The target is a peptidase M48 domain-containing protein from Burkholderiales, possibly just one domain of it, and the starting design is a 63-residue minibinder that lays its beta sheet against it.

Target sequence: MLALVVSGVTGAANADSRFSEREMRWIGAASPVIAYAQQQGLPLDVVVQPQPAPGLAPVAMAHVDGRCQLVFSMRGNPLADETEQNIPPSLFVPIVEAVAAHEMAHCWRKVQGAWSAMPPGIPDDTNDDIPDPAVRARWQAMREIRREEGFADLVGLAWALNRHPAQYAQVHAWFTHERSDPPMEGSHHDTRAWIRLAEPGAFAPGDTPFEQVLPMWVAGLAGGR

Starting design: MKVYPYLVHIKNGEMKVYPIETDDLDKARDFVKRYAEENAKDDDKIIFLVFDYDDGSYLEYID

Co-folded model of the target and the binder:
Amino acid sequence: MLALVVSGVTGAANADSRFSEREMRWIGAASPVIAYAQQQGLPLDVVVQPQPAPGLAPVAMAHVDGRCQLVFSMRGNPLADETEQNIPPSLFVPIVEAVAAHEMAHCWRKVQGAWSAMPPGIPDDTNDDIPDPAVRARWQAMREIRREEGFADLVGLAWALNRHPAQYAQVHAWFTHERSDPPMEGSHHDTRAWIRLAEPGAFAPGDTPFEQVLPMWVAGLAGGR
Amino acid sequence: MKVYPYLVHIKNGEMKVYPIETDDLDKARDFVKRYAEENAKDDDKIIFLVFDYDDGSYLEYID
């Protein structure tokens, strides 16, 4: 007896040709950031993955052939489910904007040729404490990524302050919570050194969030490694 | 009344989303229609998608 259920004939084909409700909400909420990136001339494309591999970040930046891709990986992705469950519904819009701005910051760093570049005068005296060269190389790679994540988190927070000042304290608390339990100290998601500096009055003047965060990012490099 | 209009091109199971640089919805619809006539091949799908400027919740979905 054949127990085959032809589940992909009608519903799956229509699902492949339509955005899910979650995809619609996330793209809609990210729209001010997408529009801003276009106005700034950032080479940013938007891609939705209708069947993402498990374990992909729900929103990520990829860099392909000199262009950035803002990639939404939502359907069938447990990380997207968990991420949205952790967002209070009343904060959905400002948090999704801040998350999209975080990814825009990665694009900006890449296209400026600044990725992994450090300002002059930053001490680098903690590398010598790790005797195993392979472990030291992994720690250094993680630190470089963590510093880029620190910049991006600050851009997300500066964006939220500029766009949603009445909700900024709540957005900042959400970022603080999301970063307070890293899988290990010094992991690339451990941006606590920067988030704790991001009081509303601490952002520098500037025409763009990238300029507004730069002195604070440098301060976190010096104080937090 | 401000909106965020998008052209969505679905090809080979990948959904590319292009912001349309106009706030005139009639011009945006005409652009999407022309794009579809010029660029859609085989099983490609072209969608016109519009979100509300203020809360991102409004949706116009035209296949």
């Amino acid at each position: 007896m054949l127990a085959l259920v032809v589940s992909g004939v009608t519903g799956a084909a229509n699902a492949d040709s339509r955005f899910s409700e979650r995809e619609m909400r996330w793209i809609g909420a990210a729209s001010p950031v997408i529009a801003y990136a276009q106005q700034q001339g950032l080479p940013l494309d938007v891609v939705v993955q209708p069947q993402p591999a498990p374990g992909l970040a729900p929103v990520a930046m990829a860099h392909v052939d000199g262009r950035c891709q803002l990639v939404f990986s939502m359907r069938g992705n447990p990380l997207a489910d968990e991420t949205e469950q952790n967002i209070p519904p009343s904060l959905f819009v400002p948090i999704v904007e801040a998350v999209a701005a975080h990814e825009m910051a990665h694009c900006w760093r890449k296209v400026q040729g600044a990725w992994s570049a450090m300002p002059p005068g930053i001490p680098d005296d903690t590398n010598d404490d790790i005797p195993d060269p392979a472990v030291r190389a992994r720690w250094q790679a993680m630190r470089e990524i963590r510093r880029e994540e620190g910049f991006a988190d600050l851009v997300g927070l500066a964006w939220a302050l500029n766009r949603h000042p009445a909700q900024y304290a709540q957005v900042h608390a959400w970022f603080t919570h999301e970063r307070s339990d890293p899988p290990m100290e010094g992991s690339h998601h451990d941006t606590r050194a920067w988030i704790r500096l991001a009081e509303p009055g601490a952002f520098a003047p500037g025409d763009t969030p990238f300029e507004q965060v730069l002195p604070m990012w440098v301060a976190g490099l010096a104080g937090g490694r | 009344m401000k909106v965020y209009p998008y052209l969505v091109h679905i090809k080979n199971g990948e959904m590319k989303v292009y912001p349309i640089e106009t706030d005139d919805l009639d011009k945006a619809r005409d652009f999407v229609k022309r794009y579809a006539e010029e660029n859609a091949k085989d099983d490609d799908k072209i969608i016109f998608l519009v979100f509300d400027y203020d809360d991102g919740s409004y949706l116009e979905y035209i296949d």

The binder's second strand pairs with a target strand, M15 and V17 making backbone hydrogen bonds to the target's V48 and V46. Binder residues V8, M15 and L49 gather around the target's F19, while Y4, Y6 and F51 lie along a target helix that includes M24, I27, G28 and S31.

All structures and outcomes here are computed, not measured, so any effect on binding may be mistaken. Each step makes substitutions in the parent sequence, the best design up to that point, and is compared with it.

Step 1. What do M15->I and L59->I do together? Binder M15 touches the target's F19 and V48, while L59, on the fourth strand, has no steady target contact.

Result: The pair comes out ahead in the prediction and becomes the parent sequence. I15 keeps the old contacts and backbone bond and adds the target's P50, though binder E14 loses touch with target V47. I59 makes no steady contact. Isoleucine's beta-branched side chain suits strands, so either substitution could be helping.

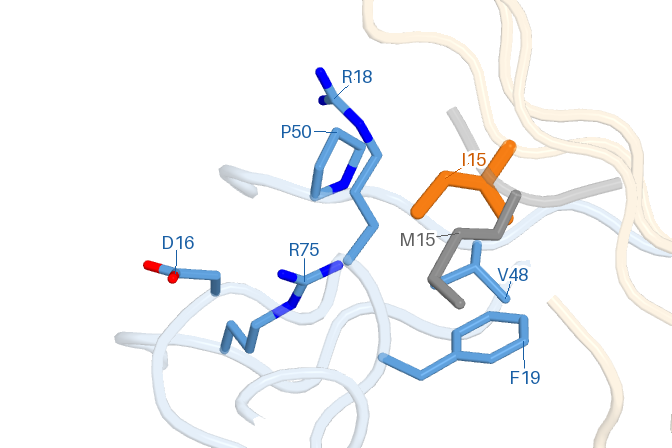
M15->I near target F19, V48 and P50, with the old side chain gray, the new one orange and target residues blue. Each close-up shows one of several predicted models, with close polar atoms joined by dashes; the text follows the consensus of the predictions, so the two can differ.

Step 2. What happens with V17->L? This second-strand valine meets the target's V46 through both backbone and side chain.

Result: Leucine ranks far higher and is carried forward. It holds on to V46 and also reaches the target's F19 and I27. The extra carbon probably fills a hydrophobic space between the target's strand and helix.

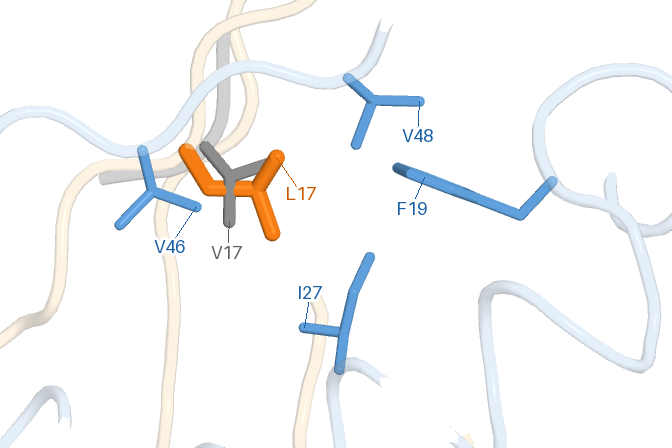
V17->L among target F19, I27, V46 and V48.

Step 3. How does Y53->H fare? The tyrosine sits in a binder loop and rests against the target's P32.

Result: The prediction is about level, and the parent sequence stays. H53 only grazes the target's R163, and binder K45 stops packing against target R18. The tyrosine's contact with P32 appears dispensable.

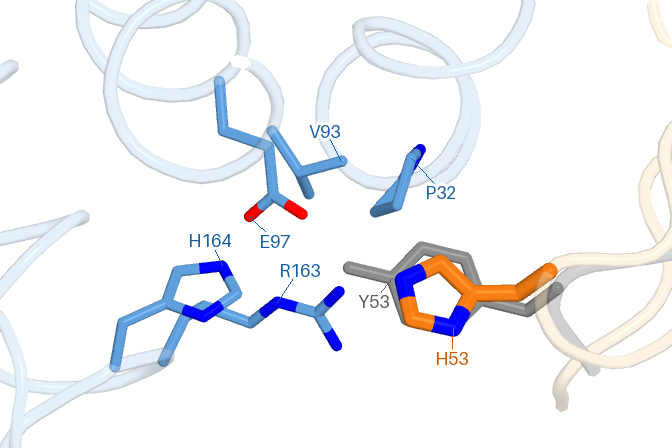
Y53->H with target P32, R163 and H164.

Step 4. What about L49->Y? From the binder's third strand, L49 contacts the target's F19 and M24.

Result: The variant is a much poorer predicted binder. Y49 keeps F19 but loses M24, and the binder shifts on the target. A long, rigid ring with a polar tip probably fits badly where leucine nestles between two hydrophobic side chains.

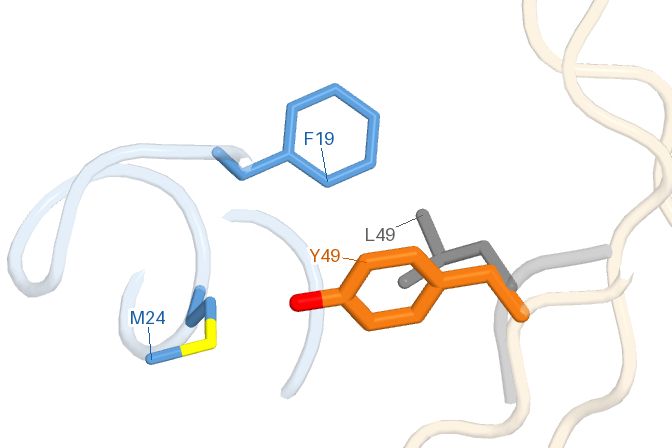
L49->Y beside target F19 and M24.

Step 5. Where do L17->V and Y61->F lead? Binder L17 touches the target's F19, I27 and V46, and Y61, on the fourth strand, lies against target R18.

Result: This design scores far below the parent sequence. F61 still meets R18, but V17 retains only V46. Undoing step 2 is enough to explain the drop, so we learn little about the tyrosine's hydroxyl.

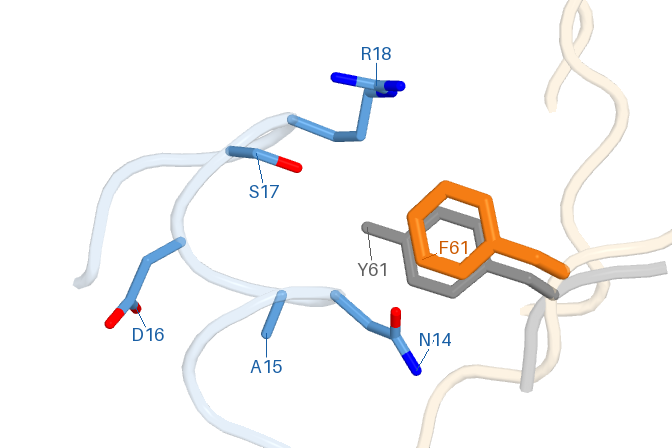
Y61->F near target N14, D16 and R18.

Step 6. What if P19->I accompanies L49->Y? Binder P19, on the second strand, touches the target's I34 and Q38 and makes a backbone hydrogen bond to Q38. L49 sits against target F19 and M24.

Result: The combination falls far behind in the prediction. I19 contacts I34 and A35 and keeps the bond to Q38. In a shifted pose, Y49 trades its packing for a hydrogen bond to the M24 backbone, while binder F51 loses M24 and K45 loses R18. L49->Y does similar damage alone, making it the likely cause.

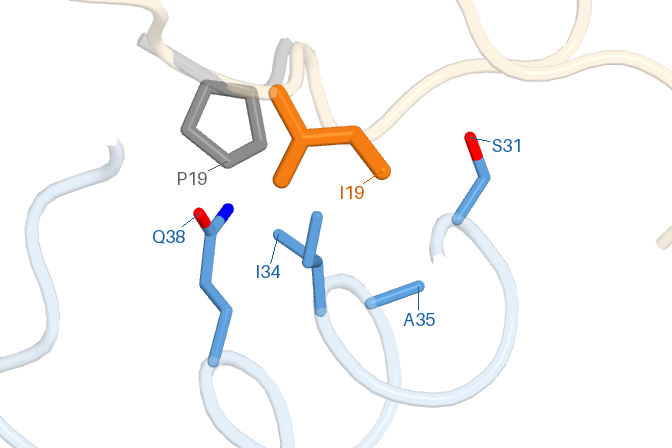
P19->I with target I34, A35 and Q38.

Step 7. How do P19->V and Y61->T compare? The binder's proline rests on target I34 and Q38, and its tyrosine on target R18.

Result: The two designs rank about equally, so the parent sequence is kept. V19 touches I34 and A35 and preserves the bond to Q38, while T61 meets the target's D16. The pose shifts, binder Y58 replaces I59 against target M24, and binder D63 comes near the similarly charged D16. Both substituted positions seem tolerant, unless a gain and a loss are cancelling.

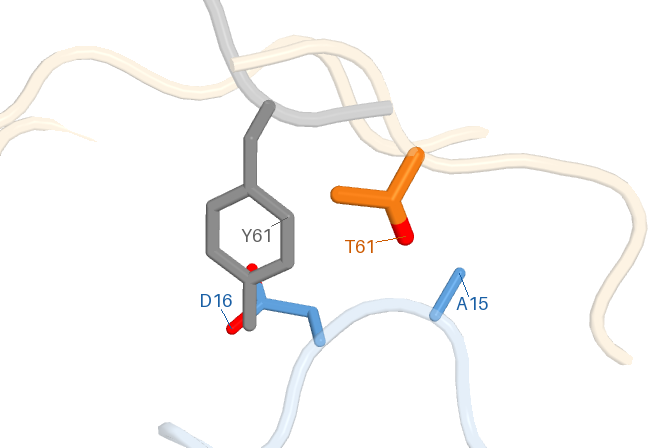
Y61->T near target A15 and D16, with the old binder laid onto the new pose.

Step 8. What comes of K2->R with I15->E? K2 is in a binder loop with no steady target contact, and I15 touches the target's F19, V48 and P50.

Result: The variant ranks lower. R2 makes no steady contact either. E15 forms a salt bridge with the target's R75 and keeps V48 and P50, but it loses F19 and the pose shifts. The bridge may not repay the cost of putting a charge on a hydrophobic patch, though the two substitutions are not tested apart.

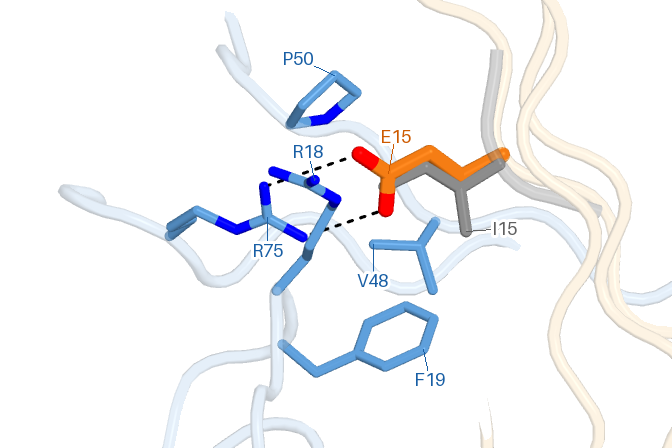
I15->E among target F19, V48, P50 and R75.

Step 9. What is the effect of L17->V with E21->N? Binder L17 spans the target's F19, I27 and V46, while E21, in a loop, touches target Q38.

Result: Predicted binding is much poorer. Valine again gives up F19 and I27, and N21 has no steady contact. The shorter side chain at position 17 could account for all of this, leaving the role of E21 open.

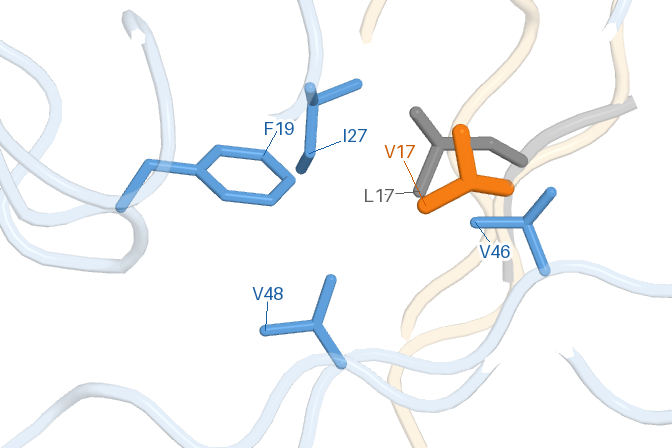
L17->V with target F19, I27, V46 and V48.

Step 10. And L17->Q alone? Glutamine is similar in size to the leucine that meets the target's F19, I27 and V46, but it ends in an amide.

Result: Glutamine scores far below leucine, and the prediction cannot place the binder with confidence. An amide buried here would probably lack hydrogen-bond partners, which suggests that the site needs hydrophobic character as well as reach.

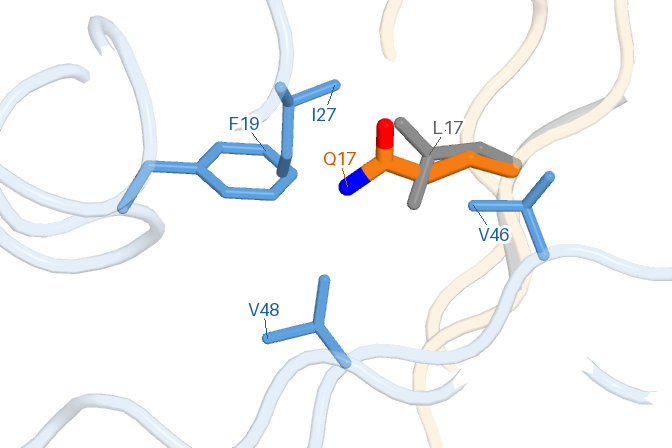
L17->Q near target F19, I27 and V46, with the variant laid onto the earlier design's pose.

Step 11. How does the design respond to F51->H and Y58->M? Binder F51, on the third strand, covers the target's M24, I27 and G28. Y58, on the fourth, has no steady target contact.

Result: It comes out far behind in the prediction. H51 keeps M24 and G28 but loses I27. M58 takes over from binder I59 at M24, binder Y6 moves from target S31 to I27, and Y61 picks up target F19. A smaller, more polar ring may cover the helix less well, but Y58->M could share the blame.

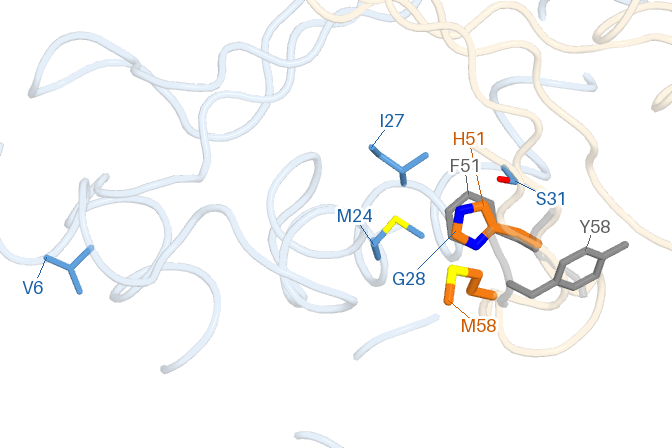
F51->H and Y58->M along target M24, I27, G28 and S31.

Step 12. What follows from V8->I and D52->E? Binder V8, on the first strand, touches the target's F19, while D52, on the third, has no steady contact.

Result: The pair ranks far lower. The binder adopts a different pose, with E52 against the target's V47 and backbone-bonded to V48, and I8 just brushing target I27. A larger residue at position 8 may crowd the original fit around F19, but these contacts cannot show which substitution causes the move.

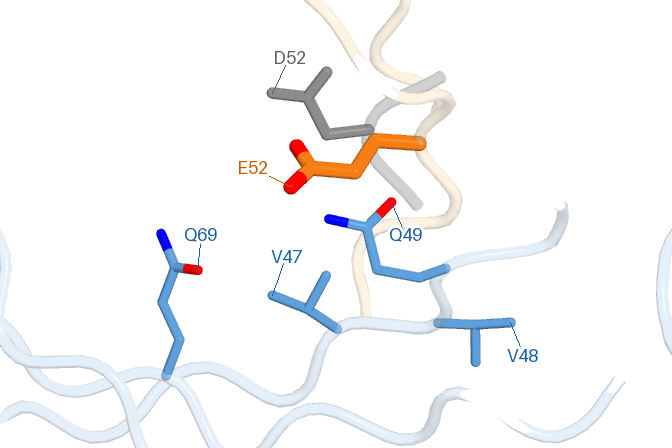
D52->E near target V47, V48 and Q49, with the old binder laid onto the new pose.

Step 13. What does F51->N do on its own? The binder's phenylalanine lies across target M24, I27 and G28.

Result: Asparagine makes a much poorer predicted binder. It keeps G28 and gains a hydrogen bond to the target's S31, but loses M24 and I27. The pose shifts, drawing binder I10 and K45 from target R18 toward S17. Glycine leaves a flat spot on a helix, and a broad nonpolar ring probably covers it better than either asparagine or histidine.

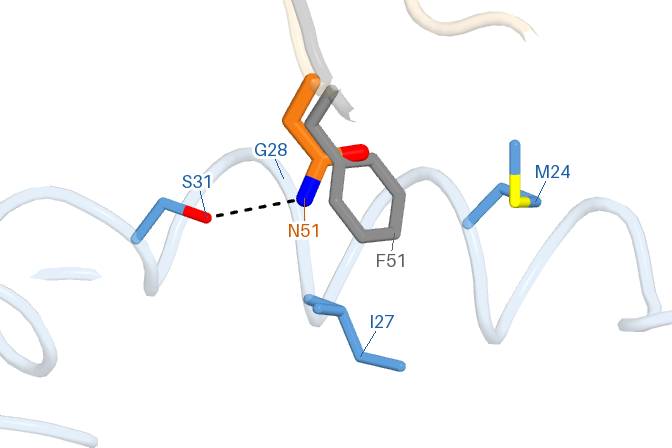
F51->N with target M24, I27, G28 and S31.

Step 14. How about I10->L with K16->Y? Binder I10, on the first strand, contacts the target's R18, and K16, on the second, only skims target V46 and V47.

Result: The design scores below the parent sequence. L10 still touches R18 and Y16 settles against V47, so the contacts offer no clear explanation.

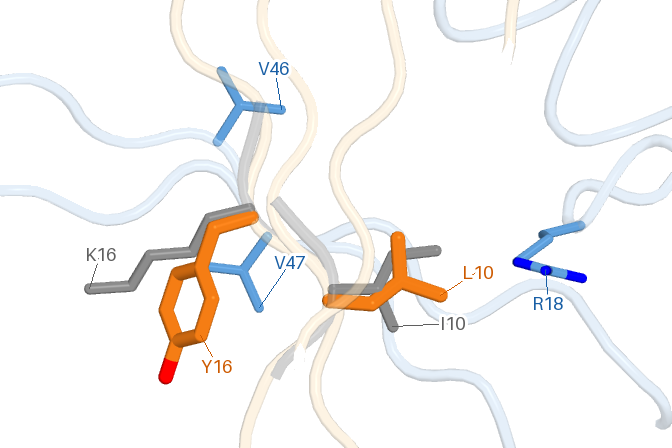
K16->Y and I10->L with target R18, V46 and V47.

Step 15. What do we get from I15->M and L17->F? Both binder residues touch the target's F19, with I15 also on V48 and P50, and L17 on I27 and V46.

Result: This variant ranks far lower. M15 swaps P50 for the target's R18, F17 adds V48 to leucine's contacts, and binder I47 gains F19. More contact need not mean a better fit, and the ring may be too bulky for this space. The return to methionine could also contribute.

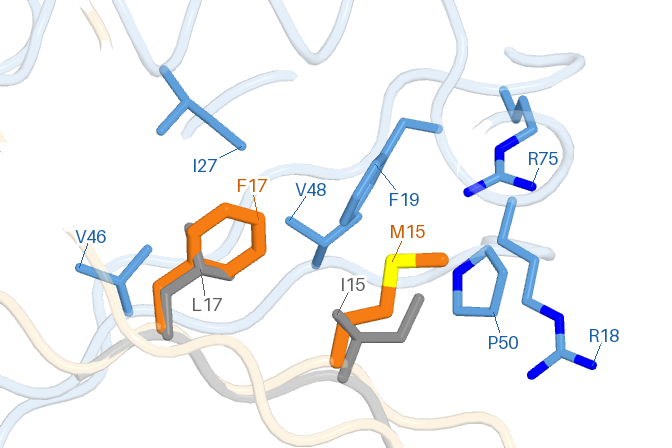
I15->M and L17->F among target F19, I27, V46, V48 and P50.

Step 16. Where do K45->E and Y53->M leave the design? Binder K45, on the third strand, lies against the target's R18, bringing positive charges together. Y53 rests on target P32.

Result: The pair is a better predicted binder and becomes the parent sequence. E45 forms a salt bridge with R18, while M53 only brushes the target's G28 and S31. Turning repulsion into attraction is the likelier explanation, although neither substitution is tried alone.

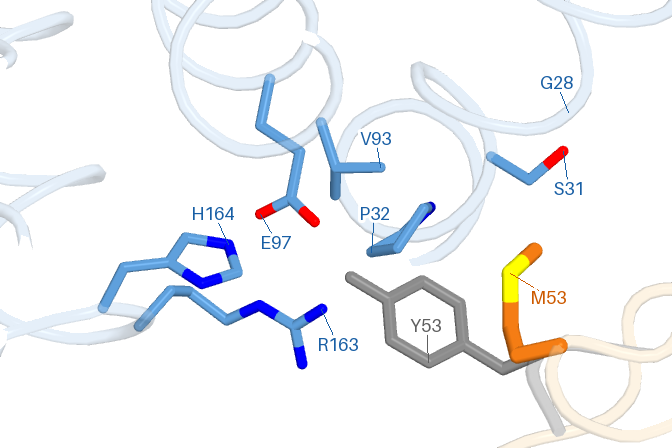
Y53->M near target G28, S31 and P32.

Step 17. What happens under Y6->I and E45->R? Binder Y6, on the first strand, touches and hydrogen-bonds to the target's S31, and E45 pairs with target R18.

Result: The variant lands far behind in the prediction, with no reliable placement on the target. Isoleucine cannot make the tyrosine's hydrogen bond, and arginine would put a positive charge back beside R18. Either could matter.

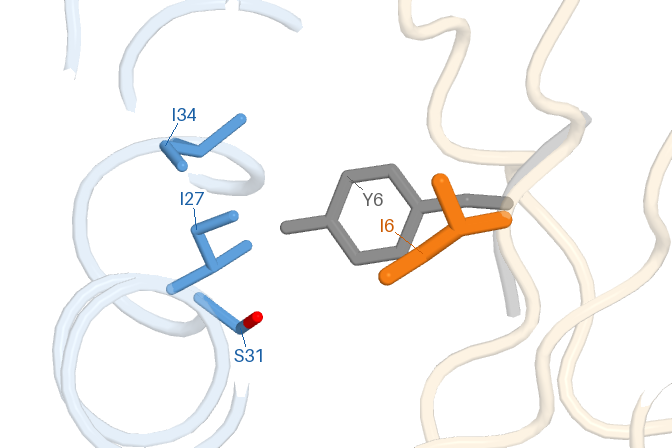
Y6->I near target I27, S31 and I34, with the variant laid onto the earlier design's pose.

Step 18. What if E45->R is paired with Y6->K? The binder contacts involved are again E45's salt bridge to target R18 and Y6's hydrogen bond and packing at target S31.

Result: It scores far below the parent sequence, and its pose is too uncertain to read contacts from. Lysine can donate hydrogen bonds, but it replaces a flat ring with a flexible, charged chain. Because both Y6 variants carry E45->R, the two positions' effects cannot be separated.

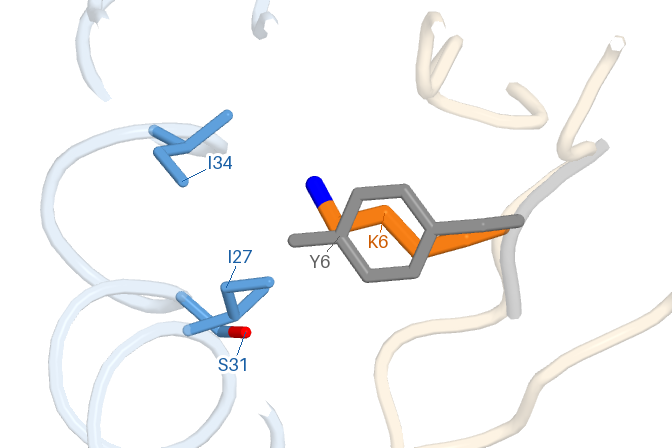
Y6->K with target I27, S31 and I34.

The best design overall comes from step 16 and carries M15->I, V17->L, K45->E, Y53->M and L59->I. It is a far better predicted binder than the starting design, and its interface is modelled with confidence. There, binder I59 touches the target's A15 and M24 and makes a backbone hydrogen bond to N14.

Final design: MKVYPYLVHIKNGEIKLYPIETDDLDKARDFVKRYAEENAKDDDEIIFLVFDMDDGSYIEYID

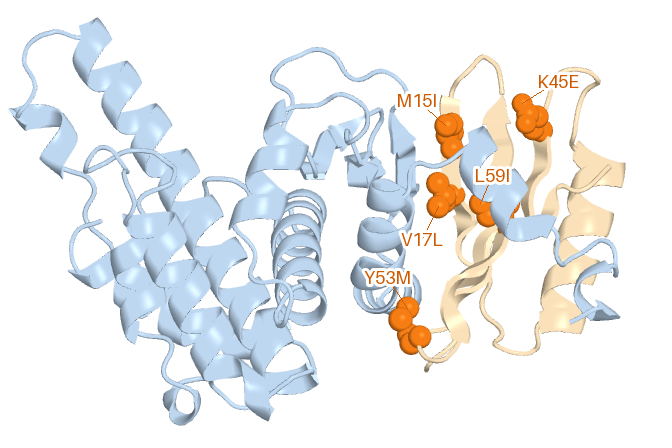
The whole final complex, with the target pale blue, the binder pale orange and the side chains that differ from the start as orange spheres.

For this target, the predictions favor a binder strand paired with the target's V46 and V48, with closely fitted hydrophobic side chains around F19 and along the neighboring helix. The clearest preferences are leucine at binder position 17, reaching target F19, I27 and V46, leucine at 49 between F19 and M24, and phenylalanine at 51 over M24, I27 and G28. Evidence from paired substitutions also favors isoleucine at 15, valine at 8, tyrosine at 6 beside target S31, and glutamate at 45 facing target R18. Binder positions 19, 53 and 61 look more forgiving.

The predictions argue against a shorter or polar residue at 17, tyrosine at 49 and a small polar residue at 51. Less firmly, they discourage an aromatic ring at 17, a negative charge at 15 and a positive charge at 45. They do not favor a new hydrogen bond or salt bridge when it comes at the cost of the central hydrophobic packing.